# Nanobody edits against a Streptomyces polyketide cyclase / dehydrase

Target, a Streptomyces polyketide cyclase / dehydrase and lipid transport protein: MANHAISQHIAALAGIPKQSTAAPVLPLPAVKPGHRLVPATVGLPGSVQTIWIECADWCVTDHTQSVGFVEDINHEGEHRKMSLSPSHGDRVPVEVYLSQWPSSAEDKGQPTLAVDLDYEVATYGRTAALALADQLVAFAADVRRLAQTLPDDAPARSQADEALRRVQGGAA

Starting nanobody binder, numbered sequentially: DVQLVESGGGLVQPGGSLRLSCAASESKLRKYVMAWYRQGPGEQRELVAVITRLGKTIYADSVKGRFTISRDNAKNMVYLLMSNLRPEDTAVYYCNRYYMEPWGQGTQVTVSS

Backbone model:
Amino acid sequence: MANHAISQHIAALAGIPKQSTAAPVLPLPAVKPGHRLVPATVGLPGSVQTIWIECADWCVTDHTQSVGFVEDINHEGEHRKMSLSPSHGDRVPVEVYLSQWPSSAEDKGQPTLAVDLDYEVATYGRTAALALADQLVAFAADVRRLAQTLPDDAPARSQADEALRRVQGGAA
Amino acid sequence: DVQLVESGGGLVQPGGSLRLSCAASESKLRKYVMAWYRQGPGEQRELVAVITRLGKTIYADSVKGRFTISRDNAKNMVYLLMSNLRPEDTAVYYCNRYYMEPWGQGTQVTVSS
């Protein structure tokens, strides 16, 4: 019922330049500042349809690439990724992005910062996200201090290469 | 290109239980509404259970109270716990993103005396 009324409203907005059909002459609805209307593919029992939804300007999700329920719509910003290259072991991806689930009771549907560690995702509201940023800065200092205590990397060298270094450098 | 692999099917007596698993490669299932479907001999594929991205579950009337769909996003898995199985539950079971193609090979569940 409400989705049908919203779809009618969105359709009127989407039809701005075309006045030849029997579309009513109605004022276009205001879109929230920093938002735009985009198409989304949603599923209902026994049907799939395209509706228009409000989408924050920071959202890069193509809402037509999967079928979900209206209450299941979510928004994701561009992912910021950290490229970690451990000397051994599997790479663990670390990503951060803006995330919003408008129908979720968690965070009252407000945008959050998502911290994505492979298949685990944690979300942070503004205060917690700023605190996380502060902690990461401090933690990076700790990582640097510990790294500075490590011996030099051991390249794959032959005994001949090692002997040559001793003769040439003496002090290296 | 998402590839979904169903497993956990088998032969079970009426009243028995099975847990089906759905694994994905090259896709994070948490991004999708996920569903289990089944297709019995000579029948059309039918929706059995749905789990939304937020974890809400929806069941076909024929399986309510007996089947439980769940997801474990950390392991990138979706499950179907089937209890109190009946001969009419005999089918090939498929996991997929809700209303999307293509389909995997499915896993056979046979409920027989």

All structures and binding changes are computational predictions, and none is confirmed by measurement.

## 1. Arg53Tyr

Under Arg53Tyr, the interface is predicted to weaken. Binder Arg53, in CDR2, forms a salt bridge and hydrogen bonds with target Asp72 and packs against target Trp101. The mutant has no reliable pose, but a rigid ring may fit poorly here.

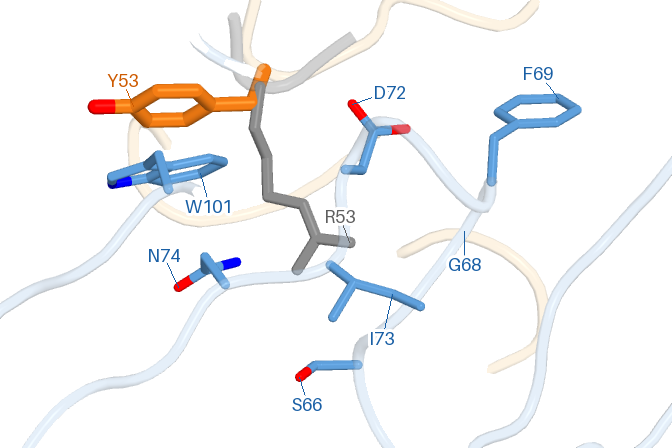
Arg53Tyr near target Asp72 and Trp101, with the old side chain gray, the new one orange and target residues blue. The close-ups each come from a single predicted structure, whose polar contacts are dashed; some don't hold up in repeat predictions, and the text doesn't count them.

## 2. Tyr99Gln

Tyr99Gln is a predicted loss for binding. In CDR3 of the parent sequence, Tyr99 touches target Val48 and Val67 and hydrogen-bonds to the target's Ser47 backbone. Glutamine's polar amide may suit these valines poorly, although the mutant cannot be placed with confidence.

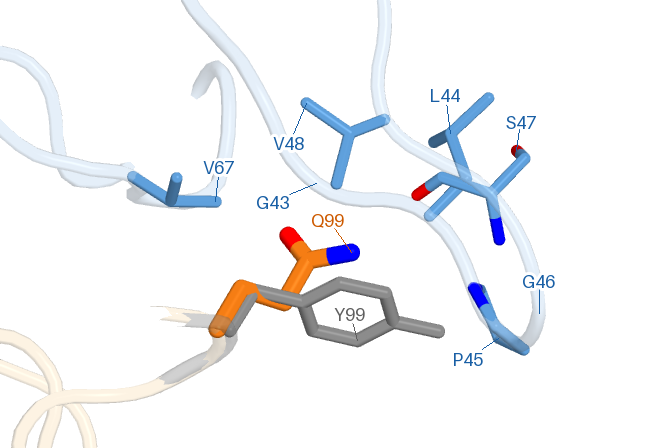
Tyr99Gln laid onto the parent pose, near target Ser47, Val48 and Val67.

## 3. Leu54Tyr

Introduced into the binder, Leu54Tyr lowers the predicted affinity. Leu54, in CDR2, rests against target Trp101 while its backbone hydrogen-bonds to target Asp72. Tyrosine may be too bulky for this arrangement; its own contacts are uncertain.

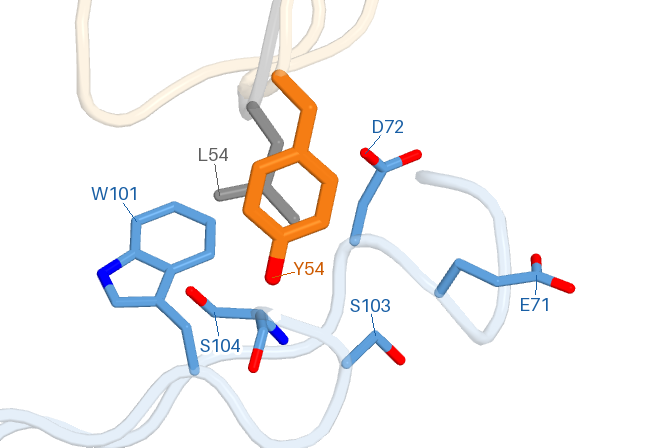
Leu54Tyr near target Asp72 and Trp101.

## 4. Leu54Trp

With Leu54Trp in place, the target is expected to be engaged worse than by the parent sequence. No dependable pose emerges, so nothing suggests that the larger ring can reproduce leucine's packing against target Trp101.

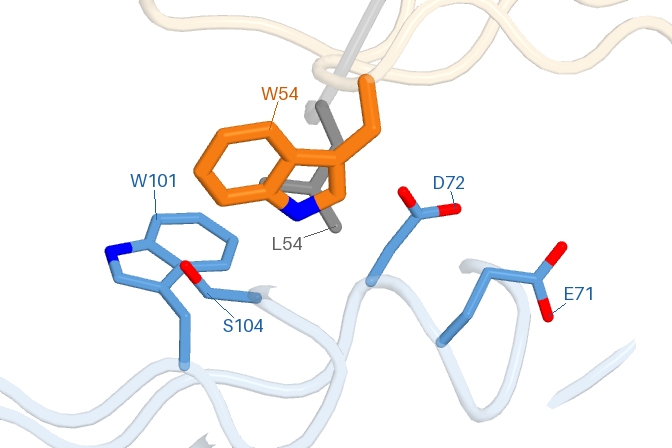
Leu54Trp beside target Glu71, Asp72 and Trp101.

## 5. Arg53His

The Arg53His mutant is predicted to bind less avidly than the parent sequence. Its placement is unresolved. Like tyrosine, histidine may be the wrong shape to lie against target Asp72 and Trp101 as arginine does.

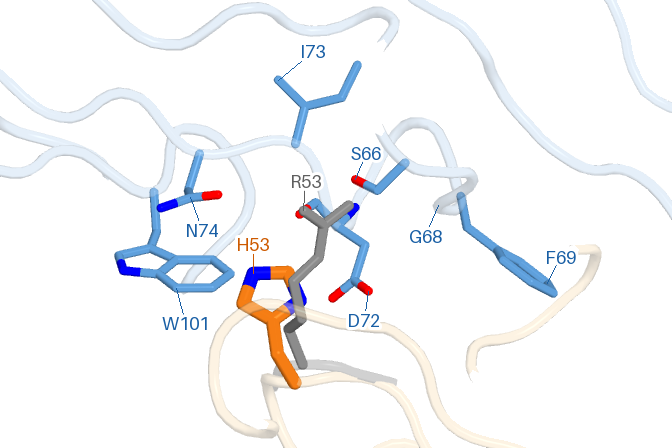
Arg53His laid onto the parent pose, near target Asp72, Asn74 and Trp101.

## 6. Leu54Phe

The model indicates that Leu54Phe weakens the interface, again without a trustworthy pose. Phenylalanine is nonpolar like leucine, so the shared difficulty of the aromatic replacements beside target Trp101 is probably size or shape.

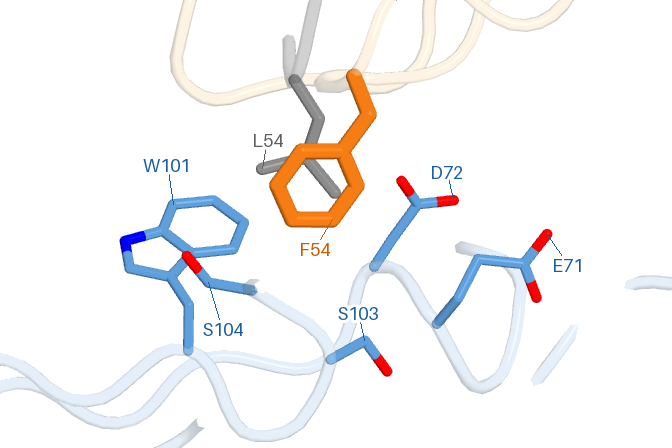
Leu54Phe near target Asp72, Trp101 and Ser104.

## 7. Tyr98Thr

Under Tyr98Thr, the computed interface becomes weaker. Binder Tyr98, in CDR3, lies against target Val67 and Phe69. Threonine offers these hydrophobic residues less nonpolar surface, a plausible cause that the uncertain pose cannot confirm.

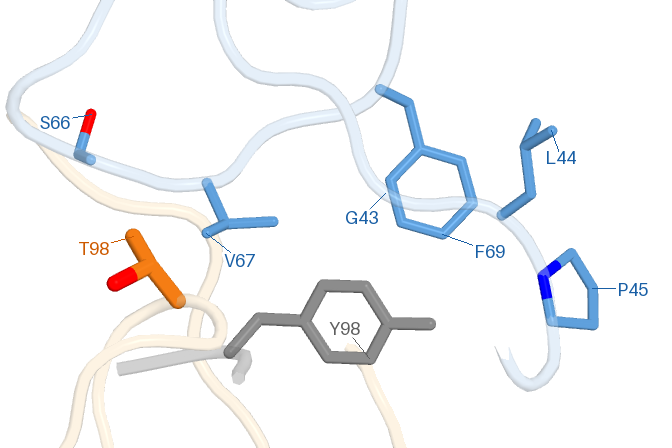
Tyr98Thr laid onto the parent pose, near target Val67 and Phe69.

## 8. Thr52Gly

Thr52Gly is a predicted gain for binding and joins the parent sequence. In CDR2, Thr52 only grazes target Asp72, and glycine just brushes Asp72 and Phe69. The larger changes lie elsewhere: binder Leu47 gains packing on target Pro45, and binder Lys56 replaces Tyr98 as a contact for target Phe69. Removing the side chain may let the binder settle more closely.

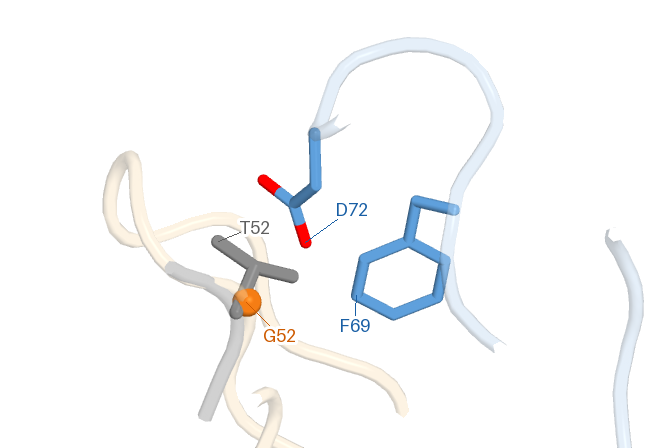
Thr52Gly beside target Phe69 and Asp72.

## 9. Val33Tyr

Introduced into the new parent sequence, Val33Tyr compromises the predicted affinity. Binder Val33, in CDR1, now sits against target Gly68 and Asp72. The mutant's pose is unreliable, but a surface that valine already reaches may leave little room for tyrosine.

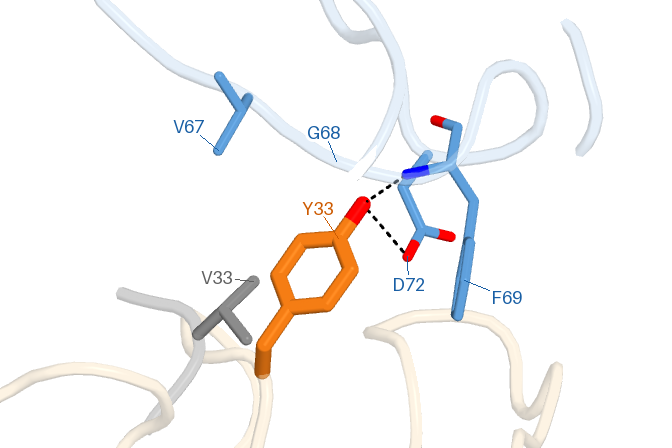
Val33Tyr near target Gly68, Phe69 and Asp72.

## 10. Gly52Tyr

With Gly52Tyr in place, predicted engagement is far worse than with the parent sequence. Glycine hardly contacts target Phe69 and Asp72, and tyrosine yields no convincing pose. Together with Thr52Gly, this suggests that the position needs to stay small.

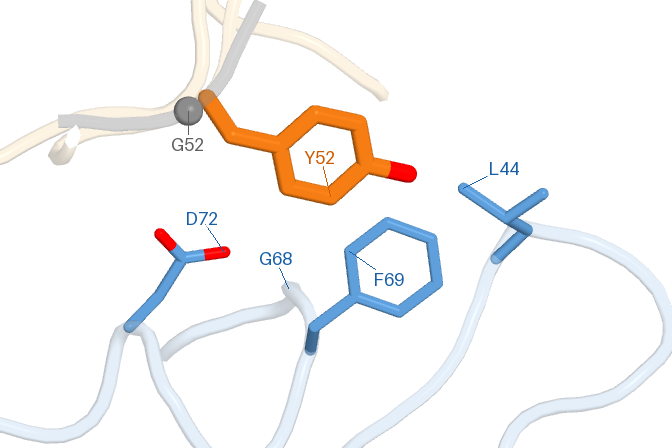
Gly52Tyr near target Phe69 and Asp72.

## 11. Val33Asn

The Val33Asn mutant is expected to bind less avidly than the parent sequence. Valine's packing on target Gly68 and Asp72 gives way to marginal contact with these residues, Val67 and Phe69. The site appears to prefer a side chain that is both compact and nonpolar.

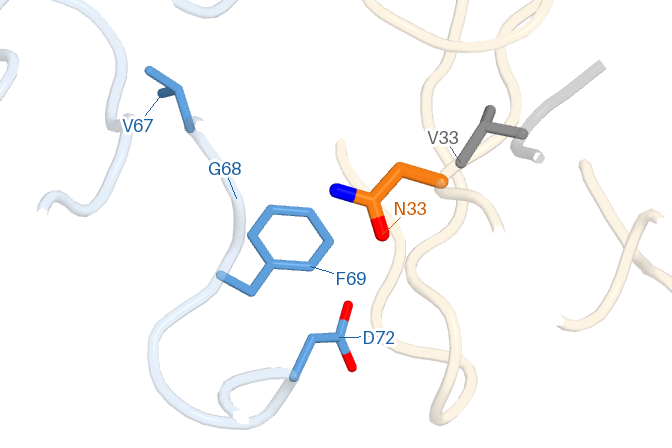
Val33Asn beside target Val67, Gly68, Phe69 and Asp72.

## 12. Arg53Leu

In the model, Arg53Leu strengthens the interface, and the edit is carried forward. In the Gly52 parent, Arg53 no longer forms a salt bridge with target Asp72, though it hydrogen-bonds to target Asn74. Leucine gives up the Asn74 bond but keeps its backbone hydrogen bond to Asp72 and the packing on Asp72 and Trp101. Binder Tyr98 also loses target Val67.

No new contact explains the gain. The charge appears dispensable, and an aliphatic side chain may fit Trp101 better than the rings tested in the earlier background.

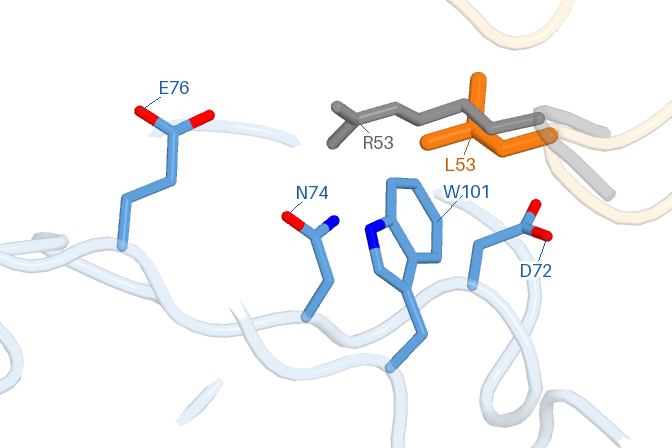
Arg53Leu near target Asp72, Asn74 and Trp101.

## 13. Arg30Lys, Leu53Asn and Leu54Met

Under Arg30Lys, Leu53Asn and Leu54Met together, the predicted interface becomes far weaker. The pose shifts, yet binder Asn53 and Met54 keep the leucines' contacts. Met54 adds packing on target Glu71, and binder Val33 on target Asp72.

The losses lie in CDR1. Arg30 forms a salt bridge with target Asp116, hydrogen-bonds to the target's Asp118 backbone and touches target Val121, whereas Lys30 holds no stable contact. Binder Lys28 also loses its salt bridges to both aspartates. Disruption at this acidic patch is a likely cause, but the edits are not tested separately.

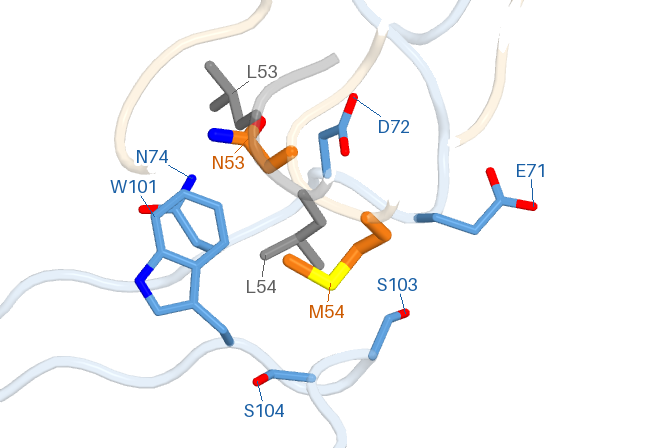
Leu53Asn and Leu54Met near target Glu71, Asp72 and Trp101.

## 14. Lys28His

Lys28His is a computed loss for binding. Binder Lys28 forms salt bridges with target Asp116 and Asp118, hydrogen-bonds to the Asp118 backbone and packs on Asp118 and Tyr119. Histidine retains only Tyr119, and binder Tyr99 loses target Val48. Shorter and mostly uncharged, histidine is probably a poor partner for the aspartates.

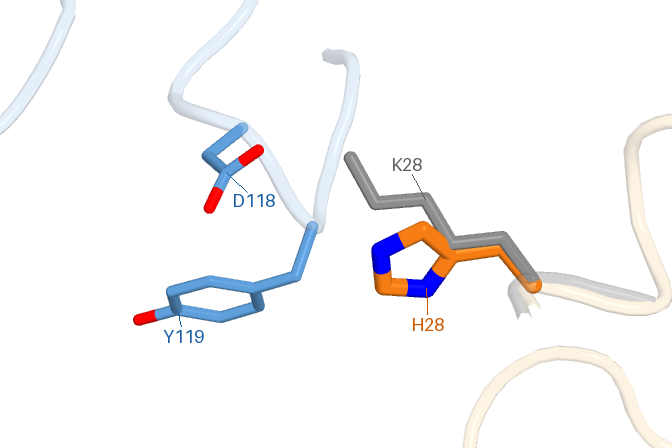
Lys28His near target Asp118 and Tyr119, with the old binder laid onto the new pose.

## 15. Arg30Trp

Introduced into the binder, Arg30Trp reduces the expected affinity. Tryptophan keeps none of arginine's contacts with target Asp116, Asp118 and Val121, and binder Lys28 stops packing on Asp118. Since Lys30 also lacks stable contacts, albeit alongside other edits, the site may need arginine's reach and hydrogen-bonding geometry as well as its charge.

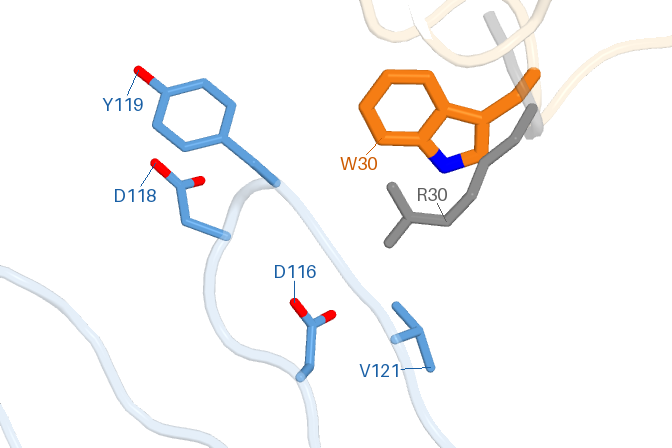
Arg30Trp near target Asp116, Asp118 and Val121.

## 16. Ile58Tyr, Tyr98Ile and Tyr99Gly

With Ile58Tyr, Tyr98Ile and Tyr99Gly in place, the target is predicted to be engaged better than by the parent sequence, and all three are kept. In CDR2, Tyr58 retains isoleucine's contact with target Phe69 and adds target Leu44, which binder Val50 now also reaches. Ile98 keeps tyrosine's current contacts with target Leu44 and Pro45 and adds Val67.

Gly99 gives up packing on target Pro45, Val48 and Val67, merely skimming Pro45. Binder Lys28 loses its Asp118 salt bridge and Tyr119 contact. Fuller packing around Leu44 may outweigh these losses, though no single edit can be credited. Tyr99 is evidently dispensable in this combination, despite the Tyr99Gln result.

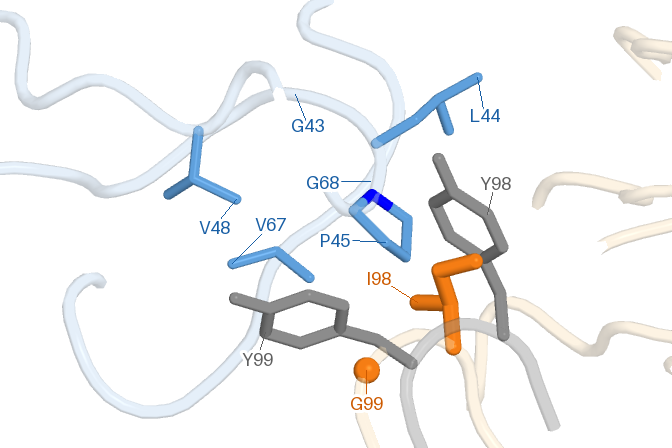
Tyr98Ile and Tyr99Gly near target Leu44, Pro45, Val48 and Val67.

## Final design and target preferences

The best design carries Thr52Gly, Arg53Leu, Ile58Tyr, Tyr98Ile and Tyr99Gly. Its predicted binding is far better than that of the starting nanobody, with moderate confidence in the modelled interface.

Final sequence: DVQLVESGGGLVQPGGSLRLSCAASESKLRKYVMAWYRQGPGEQRELVAVIGLLGKTYYADSVKGRFTISRDNAKNMVYLLMSNLRPEDTAVYYCNRIGMEPWGQGTQVTVSS

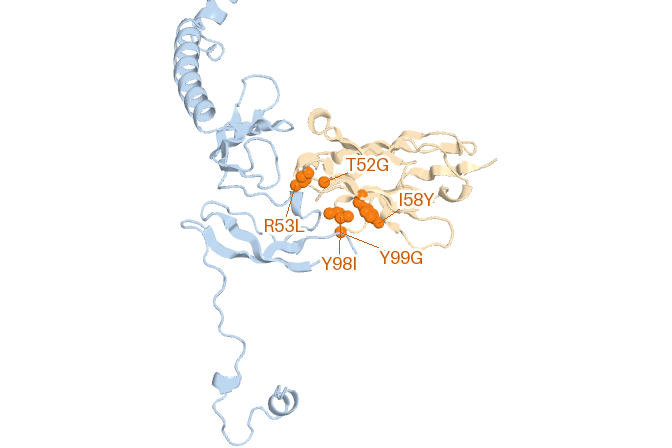
The final complex, with the target pale blue, the binder pale orange and side chains that differ from the start as orange spheres.

The predictions favor a binder that covers three patches. At target Asp116 and Asp118, they favor the long, basic side chains of binder Lys28 and Arg30. Around target Asp72 and Trp101, they favor leucines at binder positions 53 and 54, whose backbones hydrogen-bond to Asp72, with Val33 and Gly52 nearby and Lys56 pairing with target Glu71. On target Leu44, Pro45, Val67 and Phe69, they favor hydrophobic packing from binder Val50, Tyr58 and Ile98, with Gly99 supported only as part of that combination.

The predictions disfavor aromatic rings at binder positions 33, 53, 54 and especially 52, the polar replacements Asn33, Thr98 and Gln99, and the loss of either basic residue facing the target's aspartates.